# Designing a minibinder against the Phe-Phe loop of a DinB-like domain

Two adjacent phenylalanines, set between a proline and an aspartate, stand out on the surface of this target, a DinB-like domain-containing protein from Bacilli. They sit on a loop and offer a binder a broad aromatic surface, with charged and polar groups close by.

Target sequence: MEHNLKVREELLQVIEGLTDEQINEVVEDGKWTIAQVLEHLYLTEKIVVRSFSGAQHITAENPVKLRKVHLTQDRSQKVNAPKFLVPSNEYQTVEQLSEKLKKSRESLQAFMSEVSENDLNGKFLPHPFFDKLTLNQWVEFLGYHEKRHIAQIEELKMALGR

Starting binder, 82 residues: DFEDMTKEELLEMLLEQFEEYLKQFKKQKEELLEYAKENGMSEEEVKEALAKLRSDNFIVFMLFLGWYEAIKNNDNGNGDFF

The pair is Phe129 and Phe130 of the target. In the starting model, Leu10 and Met13 on the binder's first helix rested against Phe129, while Gln17 hydrogen-bonded around the target's His127 and Asp131. The second helix ran past the target's Ser51, Phe84 and Pro126, and the C-terminal loop reached Val79 and Arg148. All of these structures are computed models, and whether a mutation strengthened, weakened or preserved binding was likewise judged by computation, not by experiment.

Each trial below is compared with the reference, the best design up to that point.

## 1. Aspartate in place of Asn78

This mutation, in the binder's C-terminal loop, scored level with the reference, which was kept. Asn78 had only marginal contact with the target's Gly30 and Lys31. Aspartate was just as peripheral, grazing Gly30, Lys78 and Asn80. With so little contact on either side of the change, the added negative charge probably had little to act on.

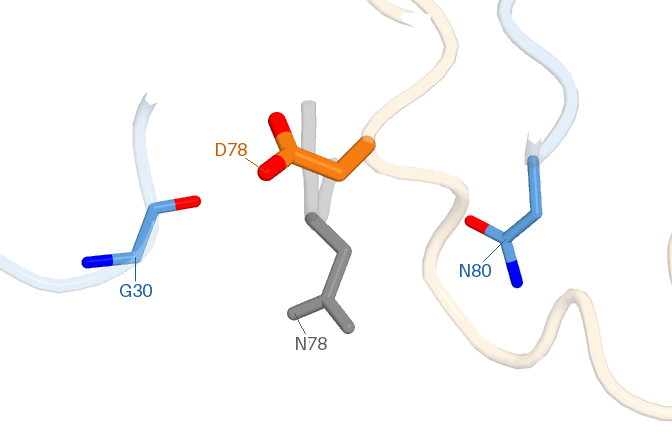
Aspartate (orange) in place of the binder's Asn78 (gray), near the target's Gly30 and Asn80 (blue). Dashes in these pictures mark polar contacts in a single prediction; the text follows the consensus of the predictions, so the two can differ.

## 2. Isoleucine in place of Phe82

Replacing the binder's last residue left the predicted binding about where it was, so the reference stood. Phe82 had lain against the target's Val79, Phe129 and Arg148. Isoleucine kept Val79 and Phe129, lost Arg148, and its backbone now hydrogen-bonded to the target's His40, His145 and His149. Both side chains are hydrophobic, which may be why the exchange was tolerated.

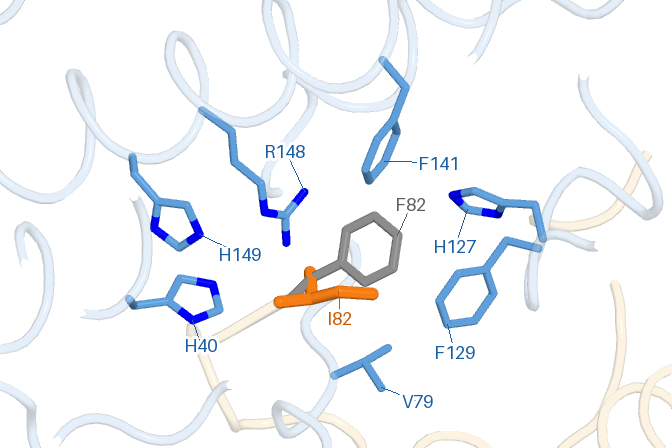
Isoleucine in place of the binder's Phe82, with the target's Val79, Phe129, Arg148 and neighboring residues.

## 3. Histidine in place of Met62

On the second helix, this mutation gave no clear change in score, and the reference was retained. Met62 had only brushed the target's Phe84, whereas histidine settled firmly against it. An aromatic ring can suit another ring, but any benefit may have been offset elsewhere: binder Phe2 lost contact with the target's Arg67 and Asp131, and Asn74 lost a hydrogen bond to the backbone of Lys78.

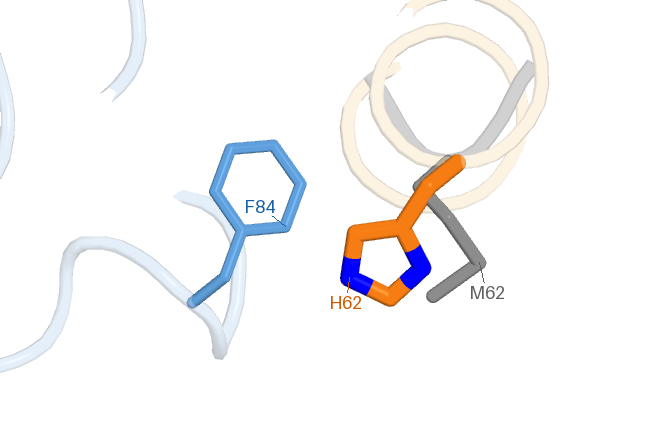
Histidine in place of the binder's Met62, facing the target's Phe84.

## 4. Tyrosine in place of Leu63

Here the score fell below the reference, which remained in place. Leu63, on the second helix, had nestled against the target's Phe84. Tyrosine kept that contact and reached Pro128 and Trp138 as well, yet nearby Trp67 of the binder let go of the target's Pro126. The larger, partly polar side chain was probably a poorer fit in this space, despite touching more of the target.

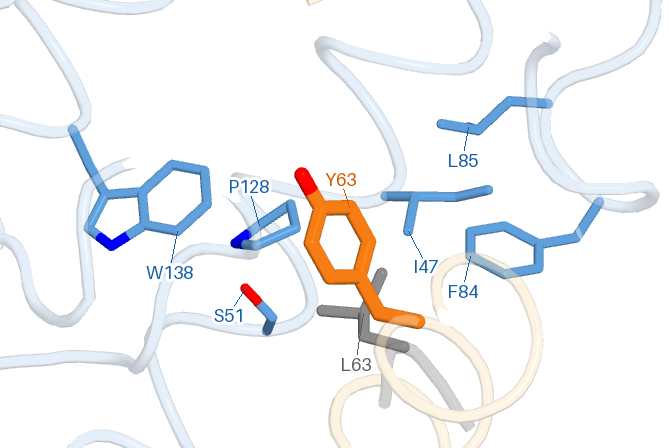
Tyrosine in place of the binder's Leu63, among the target's Phe84, Pro128 and Trp138.

## 5. Leucine in place of Ile59

This mutation on the second helix was expected to hurt binding, and it was not carried forward. Ile59 had rested on the target's Ser51. Leucine held Ser51 and added Arg50, while binder Asp56 gained a backbone-to-backbone hydrogen bond with Gly54. The contacts therefore do not explain the lower score, even though the two side chains are equal in size and both hydrophobic.

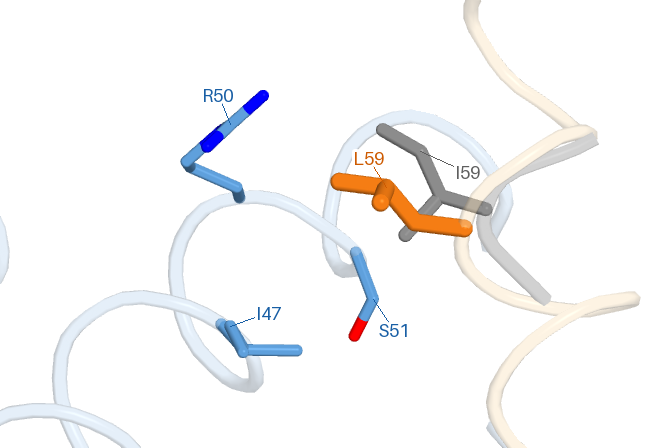
Leucine in place of the binder's Ile59, beside the target's Arg50 and Ser51.

## 6. Methionine in place of Phe25

Near the end of the first helix, this mutation matched the reference without displacing it. Phe25 and its replacement both made only slight contact with the target's Gln56. Some contacts of binder Phe2 and Asn74 were lost at a distance, with no visible cost in the score. A position so far out on the edge probably has little say in binding.

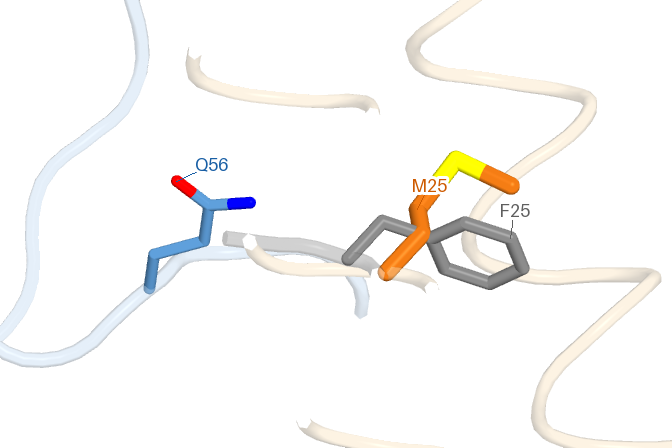
Methionine in place of the binder's Phe25, near the target's Gln56.

## 7. Glutamine in place of Glu20, glutamine in place of Ile59, and aspartate in place of Ala70

Together, these three mutations scored far below the reference and were dropped. Beforehand, Glu20 had skimmed the target's Asn62, Ile59 had lain on Ser51, and Ala70 had touched Asn80 and Pro82. Afterward, the model could not place the binder reliably, so there are no new contacts to compare. Putting polar or charged groups where Ile59 and Ala70 had been may have contributed, but the trial cannot divide the blame.

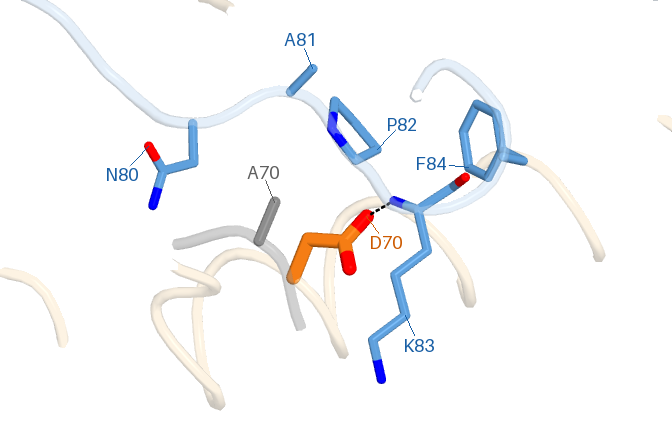
Aspartate in place of the binder's Ala70, one of three mutations in this trial, near the target's Asn80 and Pro82.

## 8. Arginine in place of Glu3

This mutation near the binder's N-terminus scored far above the reference and became the new one. Glu3 had done little beyond grazing the target's Leu71. Arginine lay against Leu71 and Gln77 and formed a salt bridge with Asp74. Replacing a negative charge with a positive one beside an acidic residue is the likeliest reason. Phe2 lost its contacts with the target's Arg67 and Asp131, which evidently did not prevent the large gain.

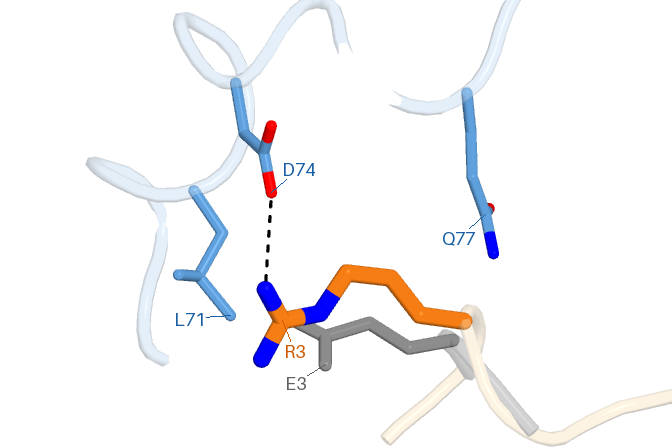
Arginine in place of the binder's Glu3, with the target's Leu71, Asp74 and Gln77.

## 9. Asparagine in place of Phe2

Next to the new arginine, this mutation scored about the same, and the reference did not change. Phe2 had covered the target's Phe129 and Phe130. Asparagine gave up that aromatic contact for a hydrogen bond from its side chain to the backbone of Phe129, and binder Met13 lost its hold on Phe129 and Asp131. The new polar contact may have roughly paid for the lost hydrophobic ones.

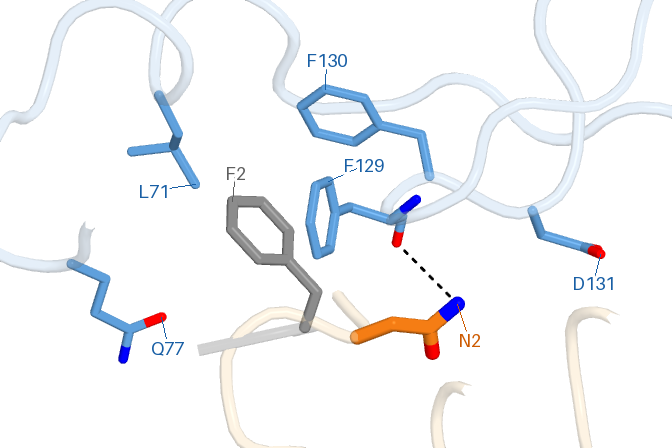
Asparagine in place of the binder's Phe2, by the target's Phe129 and Phe130.

## 10. Methionine in place of Leu63

Trial 4 had tested tyrosine here; methionine instead scored above the reference and was carried forward. Leu63 had touched the target's Ile47 and Phe84. Methionine kept both and added Ser51. A flexible, unbranched hydrophobic side chain may fill this space more readily than leucine, and without the bulk of tyrosine. New contacts also appeared in the C-terminal loop, including a hydrogen bond from binder Asp75 to the target's Asn80.

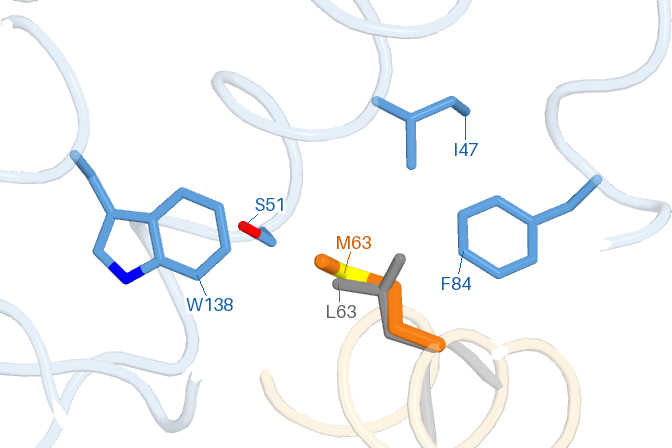
Methionine in place of the binder's Leu63, with the target's Ile47, Ser51 and Phe84.

## 11. Histidine in place of Val60

The score dropped below the reference with this mutation in the middle of the second helix, and it was discarded. Val60 had sat against the target's Gly54 and Leu125. Histidine kept Leu125, gained a hydrogen bond to the backbone of Ser51, and lost Gly54. On the first helix, Glu20 lost its salt bridge with Lys132 and Tyr21 its hydrogen bond to the backbone of Gly54. A larger, polar ring probably disturbed a spot suited to a small hydrophobic group.

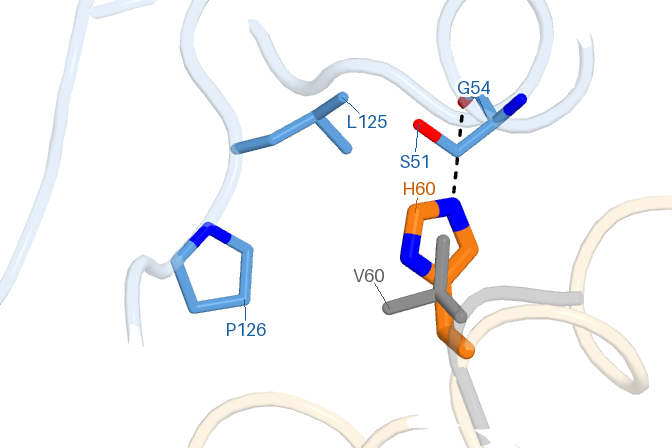
Histidine in place of the binder's Val60, near the target's Ser51, Gly54 and Leu125.

## 12. Glutamate in place of Gln28

At the far end of the first helix, this mutation was expected neither to help nor to hurt, and the reference carried on. Gln28 had only skirted the target's Gln56, and glutamate made no lasting contact at all. Small gains and losses elsewhere, mostly in the second helix and C-terminal loop, came to nothing in the score. The side chain probably lies too far out to matter much.

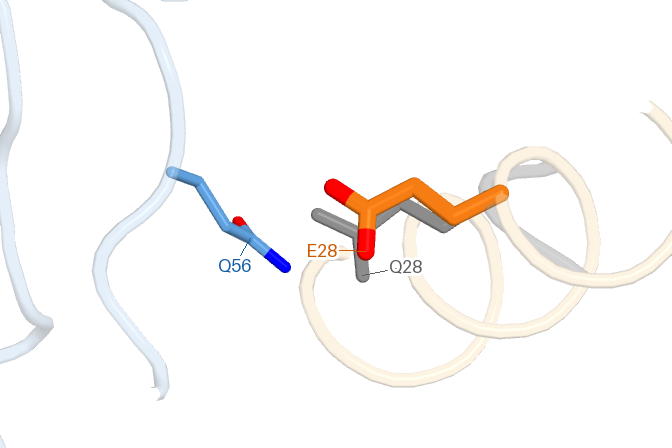
Glutamate in place of the binder's Gln28, near the target's Gln56.

## 13. Proline in place of Phe2, threonine in place of Asn74, and asparagine in place of Asp80

The three mutations together scored above the reference, and all were carried forward. Proline still covered the target's Phe129 and Phe130. Threonine kept contact with Val79 and a hydrogen bond to the backbone of Asn80, but lost the one to Lys78. Asp80 had formed salt bridges with Arg75 and Arg148; asparagine instead hydrogen-bonded to the backbone of Gly30 and Trp32 and lay against Lys31 and Trp32. An uncharged amide may suit that stretch of backbone, though the gain cannot be assigned to any one mutation.

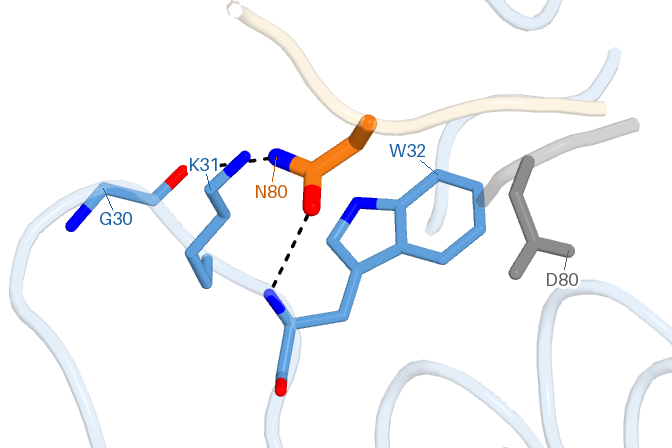
Asparagine in place of the binder's Asp80, with the old binder laid onto the new pose, near the target's Gly30, Lys31 and Trp32.

## 14. Glutamate in place of Gln28, valine in place of Ile71, and aspartate in place of Gly79

As a set, these mutations scored below the reference and were left out. Glutamate only grazed the target's Gln56, and valine kept a light touch on Val79 while losing Pro128. Aspartate leaned on Lys31, but the backbone hydrogen bond that Gly79 had made there was gone. Glutamate at position 28 had been neutral alone in an earlier reference, which hints that the trouble lay with the other two, without proving it.

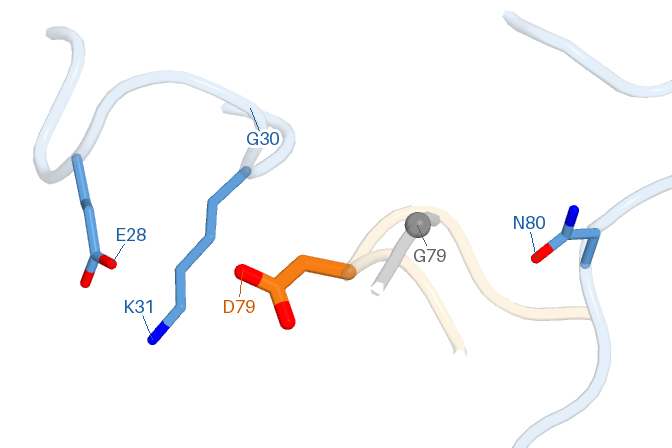
Aspartate in place of the binder's Gly79, one of three mutations in this trial, near the target's Gly30, Lys31 and Asn80.

## 15. Isoleucine in place of Glu69

This mutation on the second helix scored far below the reference, which was kept. Glu69 had lain along the target's Lys83 and formed a salt bridge with it. Isoleucine made no stable contact with the target, and binder Trp67 also came away from Phe84 and Phe129. Losing the only charge partnered with Lys83 is the plainest explanation, since a hydrophobic side chain cannot replace it.

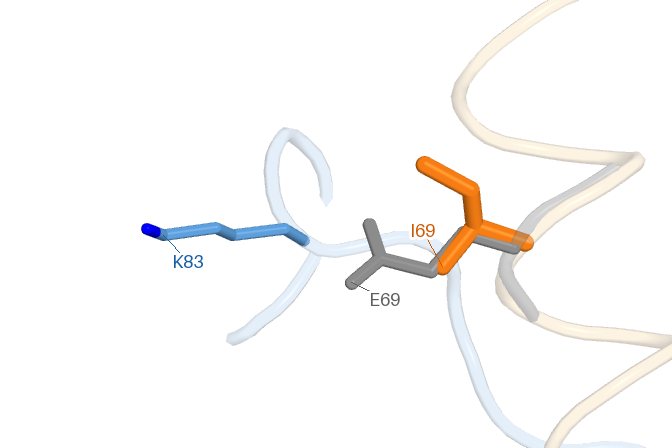
Isoleucine in place of the binder's Glu69, beside the target's Lys83.

## 16. Serine in place of Asn73

At the end of the second helix, this mutation was predicted to weaken binding and was rejected. The backbone of residue 73 hydrogen-bonded to the target's Asn80 before and after, and serine even added a bond from its side chain. The local contacts thus do not account for the lower score. Farther off, Glu69 lost its salt bridge with Lys83 and Trp67 its contact with Phe129, but whether serine caused this is unclear.

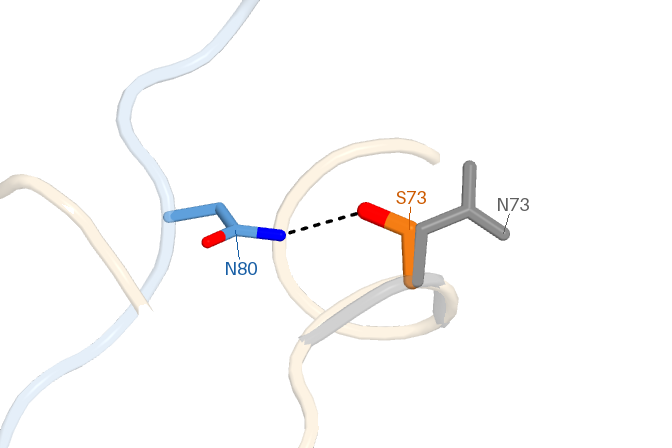
Serine in place of the binder's Asn73, facing the target's Asn80.

## 17. Aspartate in place of Phe82

The last residue was changed again, this time with a score below the reference, so phenylalanine stayed. In this reference, Phe82 was buried among the target's His40, Thr44, Ala81, Leu85, Phe129, Phe141 and His145. Aspartate gave up all of these, keeping the backbone pairing with Val79 and gaining a salt bridge with Arg148. One ionic contact probably could not repay the loss of so much hydrophobic surface.

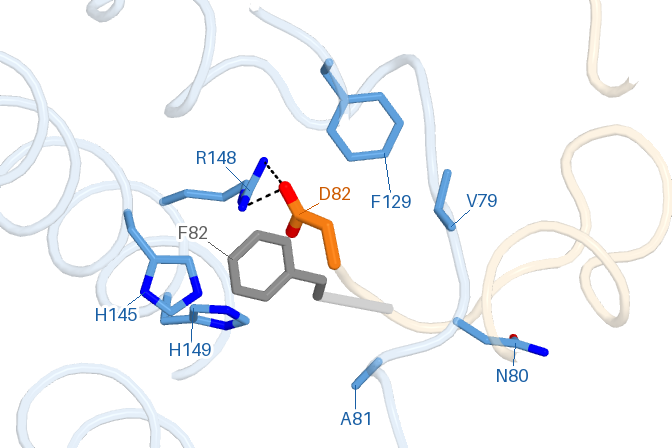
Aspartate in place of the binder's Phe82, with the target's Val79, Phe129, His145 and Arg148.

## The final design

The overall best was the design from trial 13, scoring far above the start. It carries proline at position 2, arginine at 3, methionine at 63, threonine at 74 and asparagine at 80.

Final binder: DPRDMTKEELLEMLLEQFEEYLKQFKKQKEELLEYAKENGMSEEEVKEALAKLRSDNFIVFMMFLGWYEAIKNTDNGNGNFF

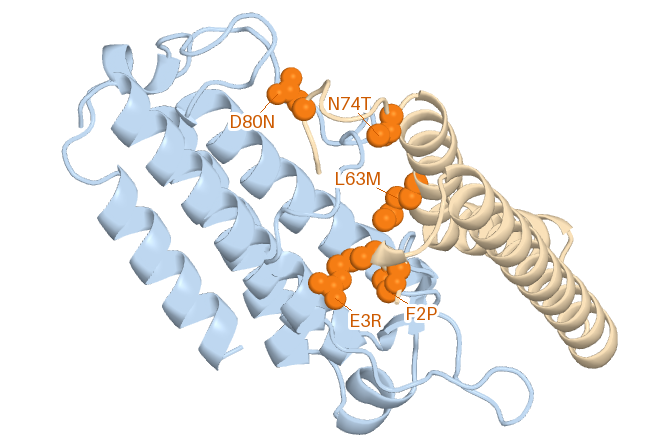
The whole final complex, target pale blue and binder pale orange, with the side chains that differ from the start shown as orange spheres.

## What this target wants from a binder

The predictions favor a positive charge at binder position 3, where arginine meets the target's Asp74, and a negative one at position 69, where glutamate meets Lys83. These two positions produced the largest single-mutation shifts, one up and one down.

Between them, the second helix favors fitted hydrophobic side chains. Position 63 preferred methionine to leucine, and leucine to tyrosine. Position 60 favored valine over histidine, and position 59 isoleucine over leucine, though the contacts do not say why. Position 82 should stay hydrophobic: isoleucine matched phenylalanine in an early reference, while aspartate scored lower in a later one. Asparagine is the safer choice at position 73, again for unclear reasons.

Proline at 2, threonine at 74 and asparagine at 80 are favored only as a group. Leu10, Met13, Gln17 and Trp67 contact the loop around Phe129 in the final model but were never varied, so their importance is inferred from contacts alone.

Positions 25, 28, 62 and 78 tolerated the single changes tried and offer room for other needs. The main things to avoid are removing the charge that pairs with Lys83, placing a bulky or polar ring against the second helix's tighter contacts, and putting a charge where Phe82 is buried. Polar groups at 59 and 70, and changes at 71 and 79, call for caution, since they were tested only in losing combinations.